Side-chain edits at the interface of an antibody Fv with human PPT2

The site on human lysosomal thioesterase PPT2 posed a mixed chemical problem. Its helices and loops placed aromatic and aliphatic side chains among charged ones, so a binder had to cover nonpolar surface while leaving nearby polar groups with water or a partner. No binding was measured, and all structures and outcomes described here were computed predictions.

Target sequence: SYKPVIVVHGLFDSSYSFRHLLEYINETHPGTVVTVLDLFDGRESLRPLWEQVQGFREAVVPIMAKAPQGVHLICYSQGGLVCRALLSVMDDHNVDSFISLSSPQMGQYGDTDYLKWLFPTSMRSNLYRICYSPWGQEFSICNYWHDPHHDDLYLNASSFLALINGERDHPNATVWRKNFLRVGHLVLIGGPDDGVITPWQSSFFGFYDANETVLEMEEQLVYLRDSFGLKTLLARGAIVRCPMAGISHTAWHSNRTLYETCIEPWLS

Starting Fv: VH: QVQLVQSGAEVKKPGSSVKVSCKASGYTFSSYAISWVRQAPGQGLEYLGYIIPIFWAGNYNEKFKGRVTITADKSTSTAYMELSSLRSEDTAVYYCARVDFYLYGQYPMDVWGQGTMVTVSS VL: DVVMTQSPLSLPVTLGQPASISCRSSQSLVWRDGNTHLNWFQQRPGQSPRRLIYKVSDRDSGVPDRFSGSGSGTDFTLKISRVEAEDVGVYYCMQKTHWPRTFGQGTKLEIK

Predicted complex (target, then binder):
Amino acid sequence: SYKPVIVVHGLFDSSYSFRHLLEYINETHPGTVVTVLDLFDGRESLRPLWEQVQGFREAVVPIMAKAPQGVHLICYSQGGLVCRALLSVMDDHNVDSFISLSSPQMGQYGDTDYLKWLFPTSMRSNLYRICYSPWGQEFSICNYWHDPHHDDLYLNASSFLALINGERDHPNATVWRKNFLRVGHLVLIGGPDDGVITPWQSSFFGFYDANETVLEMEEQLVYLRDSFGLKTLLARGAIVRCPMAGISHTAWHSNRTLYETCIEPWLS
Amino acid sequence: QVQLVQSGAEVKKPGSSVKVSCKASGYTFSSYAISWVRQAPGQGLEYLGYIIPIFWAGNYNEKFKGRVTITADKSTSTAYMELSSLRSEDTAVYYCARVDFYLYGQYPMDVWGQGTMVTVSS
Amino acid sequence: DVVMTQSPLSLPVTLGQPASISCRSSQSLVWRDGNTHLNWFQQRPGQSPRRLIYKVSDRDSGVPDRFSGSGSGTDFTLKISRVEAEDVGVYYCMQKTHWPRTFGQGTKLEIK
Repeated sequence: SYKPVIVVHGLFDSSYSFRHLLEYINETHPGTVVTVLDLFDGRESLRPLWEQVQGFREAVVPIMAKAPQGVHLICYSQGGLVCRALLSVMDDHNVDSFISLSSPQMGQYGDTDYLKWLFPTSMRSNLYRICYSPWGQEFSICNYWHDPHHDDLYLNASSFLALINGERDHPNATVWRKNFLRVGHLVLIGGPDDGVITPWQSSFFGFYDANETVLEMEEQLVYLRDSFGLKTLLARGAIVRCPMAGISHTAWHSNRTLYETCIEPWLS
Repeated sequence: QVQLVQSGAEVKKPGSSVKVSCKASGYTFSSYAISWVRQAPGQGLEYLGYIIPIFWAGNYNEKFKGRVTITADKSTSTAYMELSSLRSEDTAVYYCARVDFYLYGQYPMDVWGQGTMVTVSS
Repeated sequence: DVVMTQSPLSLPVTLGQPASISCRSSQSLVWRDGNTHLNWFQQRPGQSPRRLIYKVSDRDSGVPDRFSGSGSGTDFTLKISRVEAEDVGVYYCMQKTHWPRTFGQGTKLEIK
């Protein structure tokens, strides 16, 4: 029998978006219990990420308790950040595969075609003025906004990303790292044609330096210091990188080739 | 000049709804939060909530138990506050205000609308 | 909710004399950015509120330097060094550090 799968959606999203993914899992892994968590839908996905983490934690506890052999997480877009924080705060999680489906793991710094009605073309250079304030940090987008030209503001103001990345000191950082390292596999999925995640390499823990040159995961300070366990996971052979071109942000959970190549092998 | 112009006074019956508009001019509407504050006659100021138009989202004071809806229309540079299931204690002057999030350097001046009197009576 | 308590609630003052208004918060207003997001507002009779002071002590553009703000943590003061006729109105402190944003009760300044 297959381990249960828990699905966590992204910004302005809902459980309905994953209907095709559910079909693919049923075809290749019949009898698998798949739960698409129906929390923080639509505009509620703008609530602070720590609030979302707490809500999703409450929802996953009974599912994990019924599956002592383990579960898998498939976490899409913003949901991948929720899931990573969840794995850090739960000392009793039993997640085998954490599948991060085009998530802004190192942050977001982009005007995007998909979100142009949220972010006018020129706003990325000014959004730090909103996001790095008490008001801005009450919104999920701002919890992982990462302006490479205002890194000092990011480090001081971020209520979420700088903490779960170990970029700002936190008394729980050692415990969070220990908890996250209990995951069996970290499966990173994304690609250059996403159109929303900026830089798209954020899905693989890459990000801009101050000149907007992308530094890959192994060049990041949080990796080199092993702040939350990336270096340890890579050394264990537990990190799987699955880039795929030609997939737009809203299509990751409805592309059969993506599923068969990047997701299916990890749903033991 | 930076200006917030609100819709006119309203008289409403208990149980109905009111929607107050706040039209902004003279600045980049999407870049600043719009807050809503009310003042009952002879009383102090009470914060209702705000919207950040670039997010099409905001937050509201839980005291109003889902009776308040704050929205924005970026194409008309107009924010709206709708209060439903009106009660006599909702009689107040309702203000919109542009608020500033700057962390360093010079803050832009705070800007308030002229206020909209909403009277709830049977 | 963070409670903002002003004192006094009524403040009769002789023209040309100083005035002092106290504001206390139920929680620290220092945010992780190092700033204390405490504002002071003035509402003249029949008018909309006007921000006077932000970040405890910074005067808004066009605010006379007879207005000054001070304080830290949970205790704050607005001072008017020499009260003028146009200073009549109600003064509010307001905190922006915590949700929801909350105001003090107001202090009515009157010329006696």

Binder residues are marked HC (heavy chain) or LC (light chain), and residues without a prefix belong to the target. Numbering is sequential along each chain and follows no antibody scheme.

In the starting model, HC I52, HC I54 and HC F55 of CDR-H2 covered a nonpolar patch that included F119, L127, I130 and F139. CDR-H3 and CDR-L3 met at W135, HC Y50 hydrogen-bonded to E138, and CDR-L1 lay over P134 and A157.

With HC F55V, HC Y102V and LC H37F in place, the binder was predicted to underperform the starting design. HC F55 had rested against F119, L127, F139, I141 and C142, HC Y102 in CDR-H3 against R129, and LC H37 in CDR-L1 against P134. The variant could not be placed reliably, so its contacts were unknown. Replacing two rings with short valines may have left surface uncovered, but no single edit could be blamed, and none was kept.

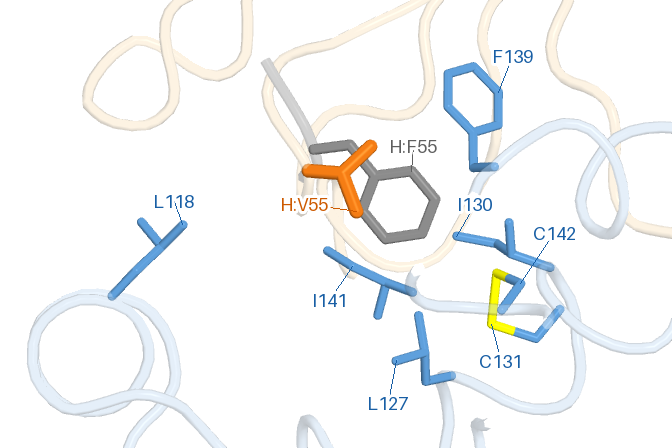
HC F55V near target L127, F139, I141 and C142, with the old side chain in gray, the new one in orange and target residues in blue. Only one of the repeated predictions is pictured each time, with dashes for its possible hydrogen bonds; the discussion ignores those that don't recur across predictions.

For HC L103I with LC R101V, the computed binding call was a loss. HC L103 in CDR-H3 had touched Y132 and S133, and LC R101 in CDR-L3 had lain against W135. Both edits introduced branching next to the backbone, and the second also removed a charge. Without a dependable model of the complex, the cause remained open, and the starting design was retained.

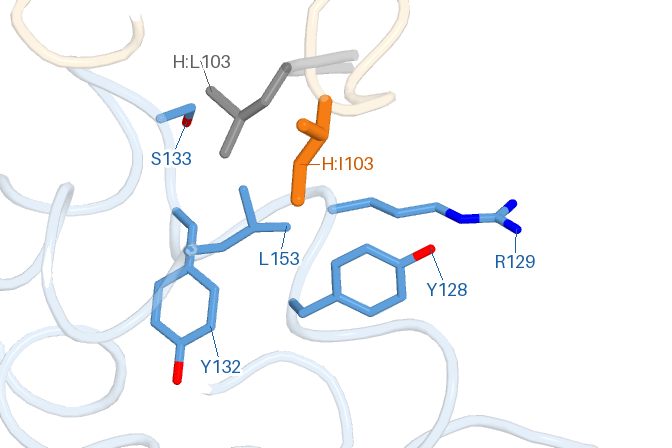
HC L103I beside target Y132, S133 and L153.

When HC F55L and HC F101M were introduced, binding was predicted to weaken. The first edit removed a ring from the nonpolar patch, and the second removed a CDR-H3 ring that had contacted I130 and W135. Both replacements were hydrophobic, which suggested that shape mattered at one or both positions, although no trustworthy binding geometry emerged to confirm this. Both edits were dropped.

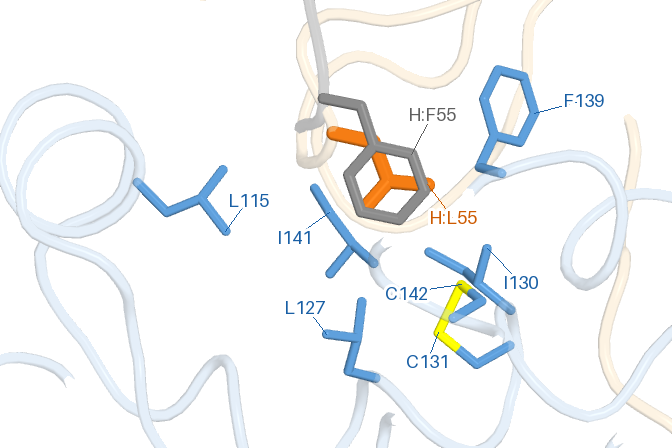
HC F55L among target L127, I130, F139 and I141.

For HC Y102D, HC L103E and LC H37Y, the model expected binding to rise. HC D102 stayed against R129 and formed a salt bridge that tyrosine could not make. HC E103 gave up the leucine's contacts with Y132 and S133 and found no stable partner, while LC Y37 remained on P134. Nearby, HC W56 gained contact with L118. Charge pairing with R129 was a plausible source of the gain, though it was not tested alone. This became the best design so far, and all three edits were carried forward.

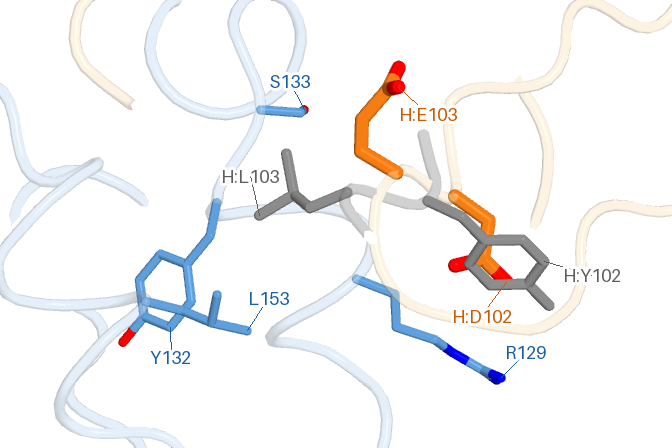
HC L103E and HC Y102D with target R129, Y132, S133 and L153.

With HC D102Y and LC R32K in place, the binder was predicted to fall far short of the best design so far. The reversion removed the carboxylate that had paired with R129. LC R32 in CDR-L1 had contacted A157 and S159 and hydrogen-bonded to the A157 backbone, despite the like charge of R168 nearby. Lysine kept the charge but lacked arginine's broad array of hydrogen-bond donors. Either change could have mattered, as the variant's placement was uncertain, and neither was kept.

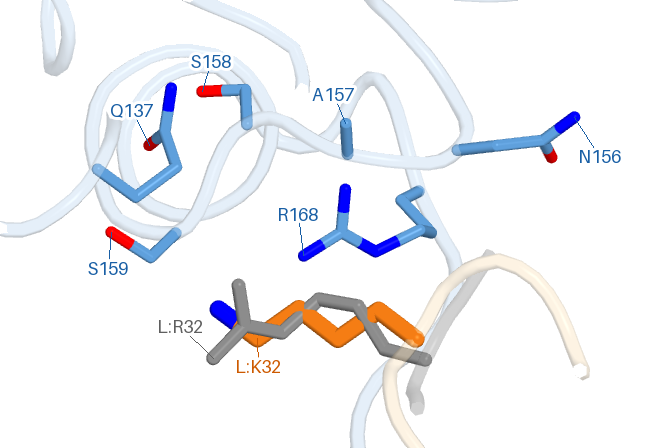
LC R32K near target A157, S159 and R168.

The computed call for HC F101L, HC D102Y and LC Y37H was a large loss of binding. These edits removed the ring on I130 and W135, removed the partner of R129, and restored histidine at the position facing P134. The new contacts could not be assigned with confidence. Two poor designs now shared HC D102Y, consistent with a useful role for aspartate, but both carried other edits. The design was set aside.

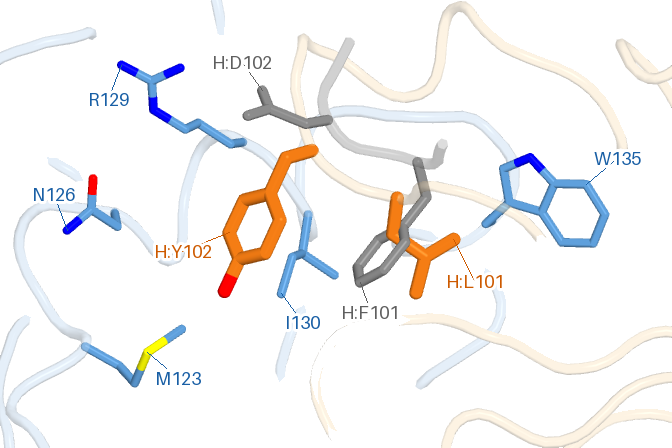
HC F101L and HC D102Y with target R129, I130 and W135.

When HC G105W was introduced alone, predicted binding stayed about the same. The CDR-H3 glycine had only grazed R129, whereas tryptophan lay against R129 and I130 and hydrogen-bonded to the R129 backbone. Elsewhere, HC Y50 and HC N59 gained hydrogen bonds, but HC Y50 and HC V99 lost packing against W135, and HC Y104 left L153. The gains and losses apparently offset each other, and glycine was retained.

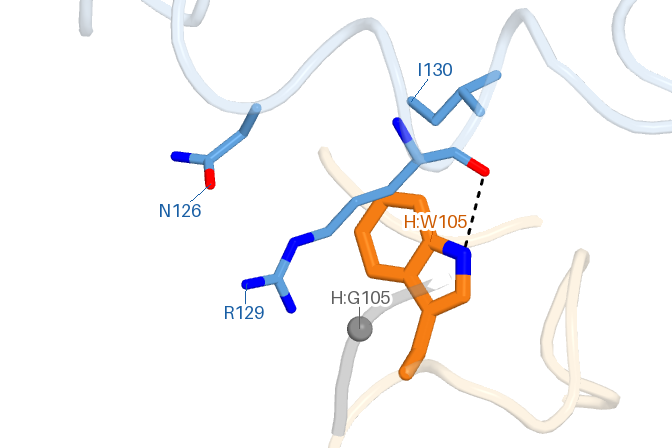
HC G105W beside target N126, R129 and I130.

For LC K96S, the model expected binding to rise sharply. The CDR-L3 lysine had pressed against W135, while serine only brushed P134 and W135. On the other chain, HC I54 gained contact with L127, HC F101 reached R129, and framework residue HC K74 hydrogen-bonded to the L118 backbone, although HC Y104 lost L153. This single edit therefore helped while reducing its own contact. Lysine may have crowded W135 or paid a price for shielding its charge from water, and its removal may have let the Fv settle better. LC S96 was carried forward.

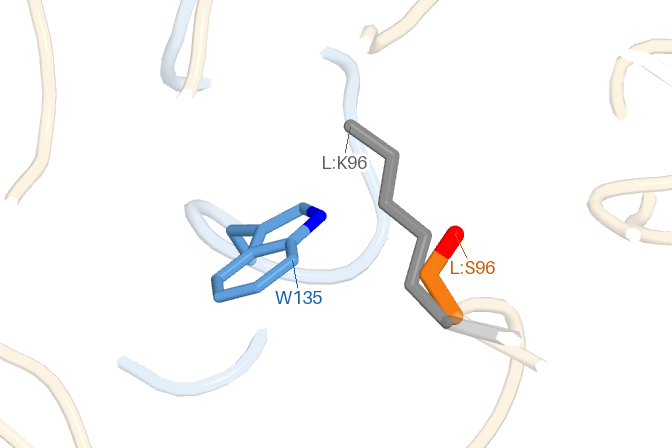
LC K96S next to target W135.

With HC E103F and HC Q106M in place, the binder was predicted to underperform the best design so far by a wide margin. HC F103 reached H150 and L153, where glutamate had made only glancing contact with the target. Also in CDR-H3, HC Q106 had lain along S133, P134 and W135 and hydrogen-bonded to W135. Methionine lost that bond and the S133 contact, and HC F101 also came away from W135. The added nonpolar contact apparently did not compensate, and both edits were discarded.

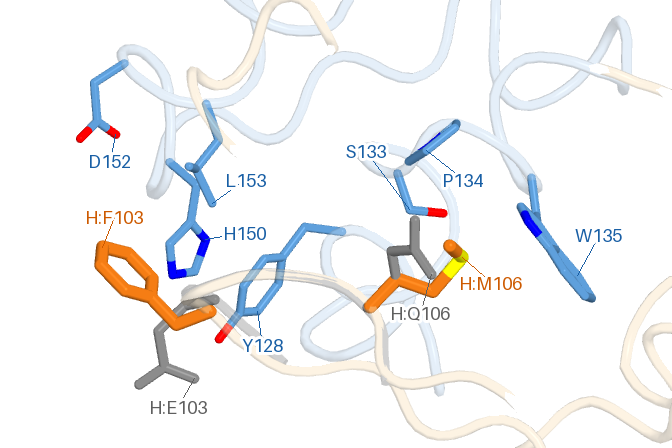
HC Q106M and HC E103F with target P134, W135, H150 and L153.

For HC Q106F with LC R32H, the modelled binding call was a large loss. Phenylalanine still covered S133, P134 and W135 but lacked the hydrogen bond, and HC Y47 and HC Y50 lost their packing against W135 as HC A33 and HC P108 gained it. LC H32 exchanged the bond to the A157 backbone for bonds to S159 and the N156 backbone. As with methionine, a missing polar partner for W135 was a possible cause, but the LC edit could not be excluded. Neither was kept.

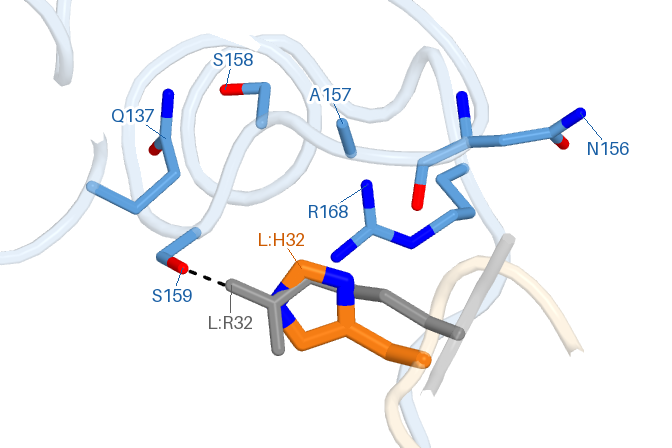
LC R32H near target N156, A157, S159 and R168.

When HC G58A and HC Q106S were introduced, predicted binding improved slightly. HC A58 in CDR-H2 made only marginal contact with F139, as glycine had. HC S106 gave up glutamine's packing but preserved a hydrogen bond to W135, against which HC P108 and LC S96 now settled. HC N59 gained contact with F139, and HC F55 lost it. Taken with the methionine and phenylalanine variants, this suggested that hydrogen bonding mattered more than bulk at HC position 106, although every test included a second edit. Both edits joined the best design so far.

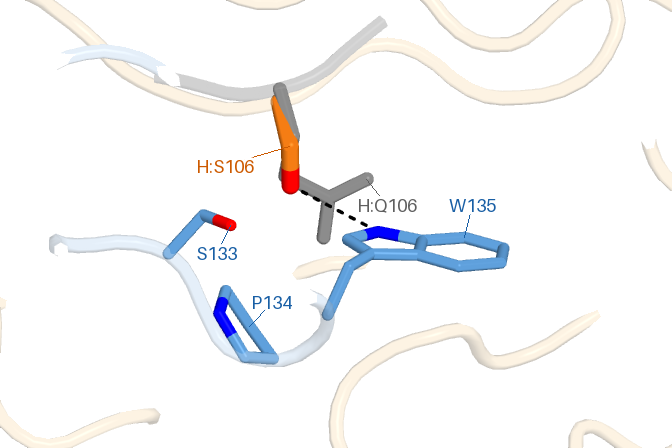
HC Q106S beside target S133, P134 and W135.

For HC F55L with LC R101V, the model expected binding to hold. Leucine kept L127 and C142 but lost C131 and I141. Valine stayed on W135 but gave up the salt bridge that arginine had by then formed with E138. HC Y50 also lost its bond to E138, while HC N59 gained one, perhaps in compensation. Each edit had appeared in an earlier unfavorable design, so those results may have depended on the accompanying edit or the background. With no advantage evident, neither was adopted.

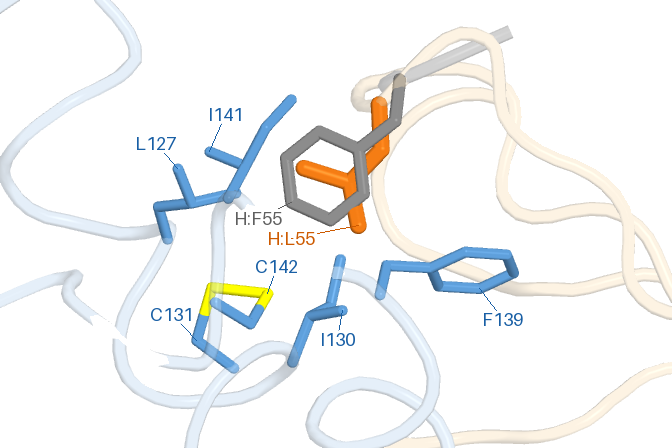
HC F55L among target L127, C131, I141 and C142.

With HC Y50M in place, the binder was predicted to trail the best design so far. Methionine preserved this CDR-H2 position's contacts with W135 and F139 but lost the hydrogen bonds to E138 and the W135 backbone. The LC R101 salt bridge and the packing of HC Y47 on W135 also disappeared, while HC N59 bonded to E138. Because the preceding design had tolerated a similar exchange at E138, the backbone bond or the ring itself seemed the more important loss. Tyrosine was retained.

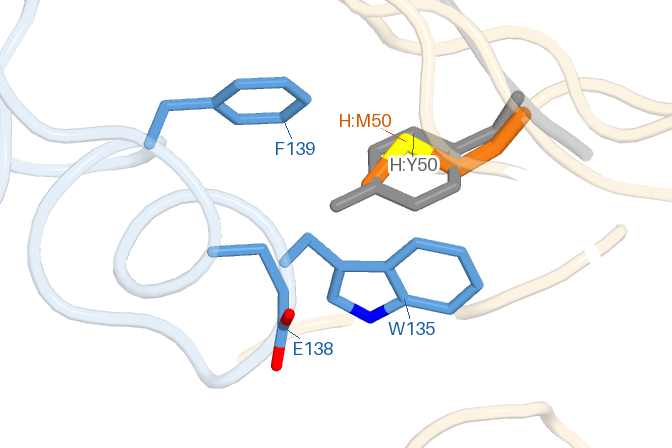
HC Y50M with target W135, E138 and F139.

The computed call for HC F101D with LC W99N was a large loss of binding. HC F101 had spanned R129, I130, S133 and W135, whereas aspartate touched only I130 and formed no salt bridge with R129. In CDR-L3, LC N99 still contacted E138, as tryptophan had. Elsewhere, HC N59 lost R47 and F139. Placing a carboxylate where a ring had covered nonpolar surface was a likely cost, although the edits were not separated. Both were rejected.

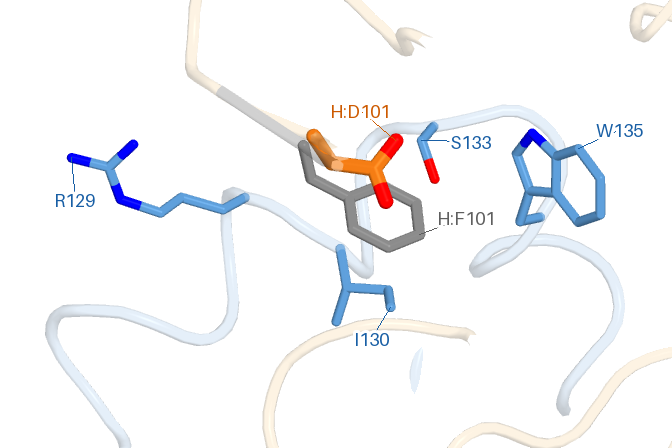
HC F101D near target R129, I130, S133 and W135.

The best design overall carried HC G58A, HC Y102D, HC L103E, HC Q106S, LC H37Y and LC K96S. Its interface was modelled with confidence, and its predicted binding was far better than that of the starting design.

Final Fv: VH: QVQLVQSGAEVKKPGSSVKVSCKASGYTFSSYAISWVRQAPGQGLEYLGYIIPIFWAANYNEKFKGRVTITADKSTSTAYMELSSLRSEDTAVYYCARVDFDEYGSYPMDVWGQGTMVTVSS VL: DVVMTQSPLSLPVTLGQPASISCRSSQSLVWRDGNTYLNWFQQRPGQSPRRLIYKVSDRDSGVPDRFSGSGSGTDFTLKISRVEAEDVGVYYCMQSTHWPRTFGQGTKLEIK

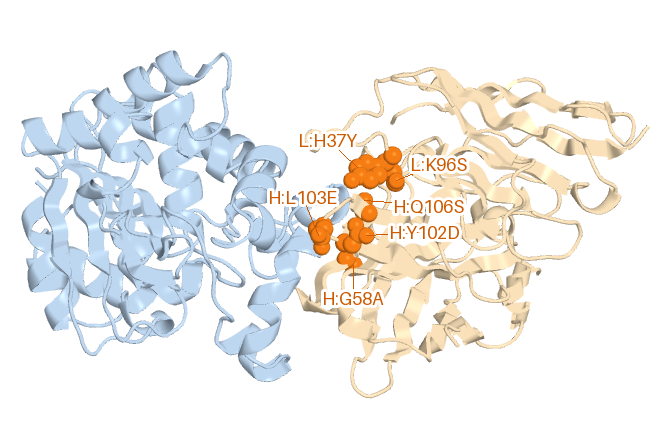
The whole final complex, with the target in pale blue, the binder in pale orange and side chains that differ from the start as orange spheres.

Taken together, the predictions favored an interface centered on W135, with aromatic side chains at HC positions 50 and 101, a polar hydrogen-bonding residue at HC position 106, and a small neutral serine at LC position 96, the clearest single gain. Hydrophobic residues at HC positions 52, 54 and 55 covered the patch around L127 and I130, while LC W31, LC R32 and LC Y37 covered the surface around P134 and A157. Aspartate was favored at HC position 102, although it was never isolated and its salt bridge was not among the final contacts. The predictions disfavored lysine at LC position 96 and methionine at HC position 50. On the weaker evidence of combined edits, they also disfavored removing the ring at HC position 101, replacing LC R32, and placing bulky nonpolar residues at HC position 106. Extra local contact, as with HC G105W, was not enough to improve predicted binding.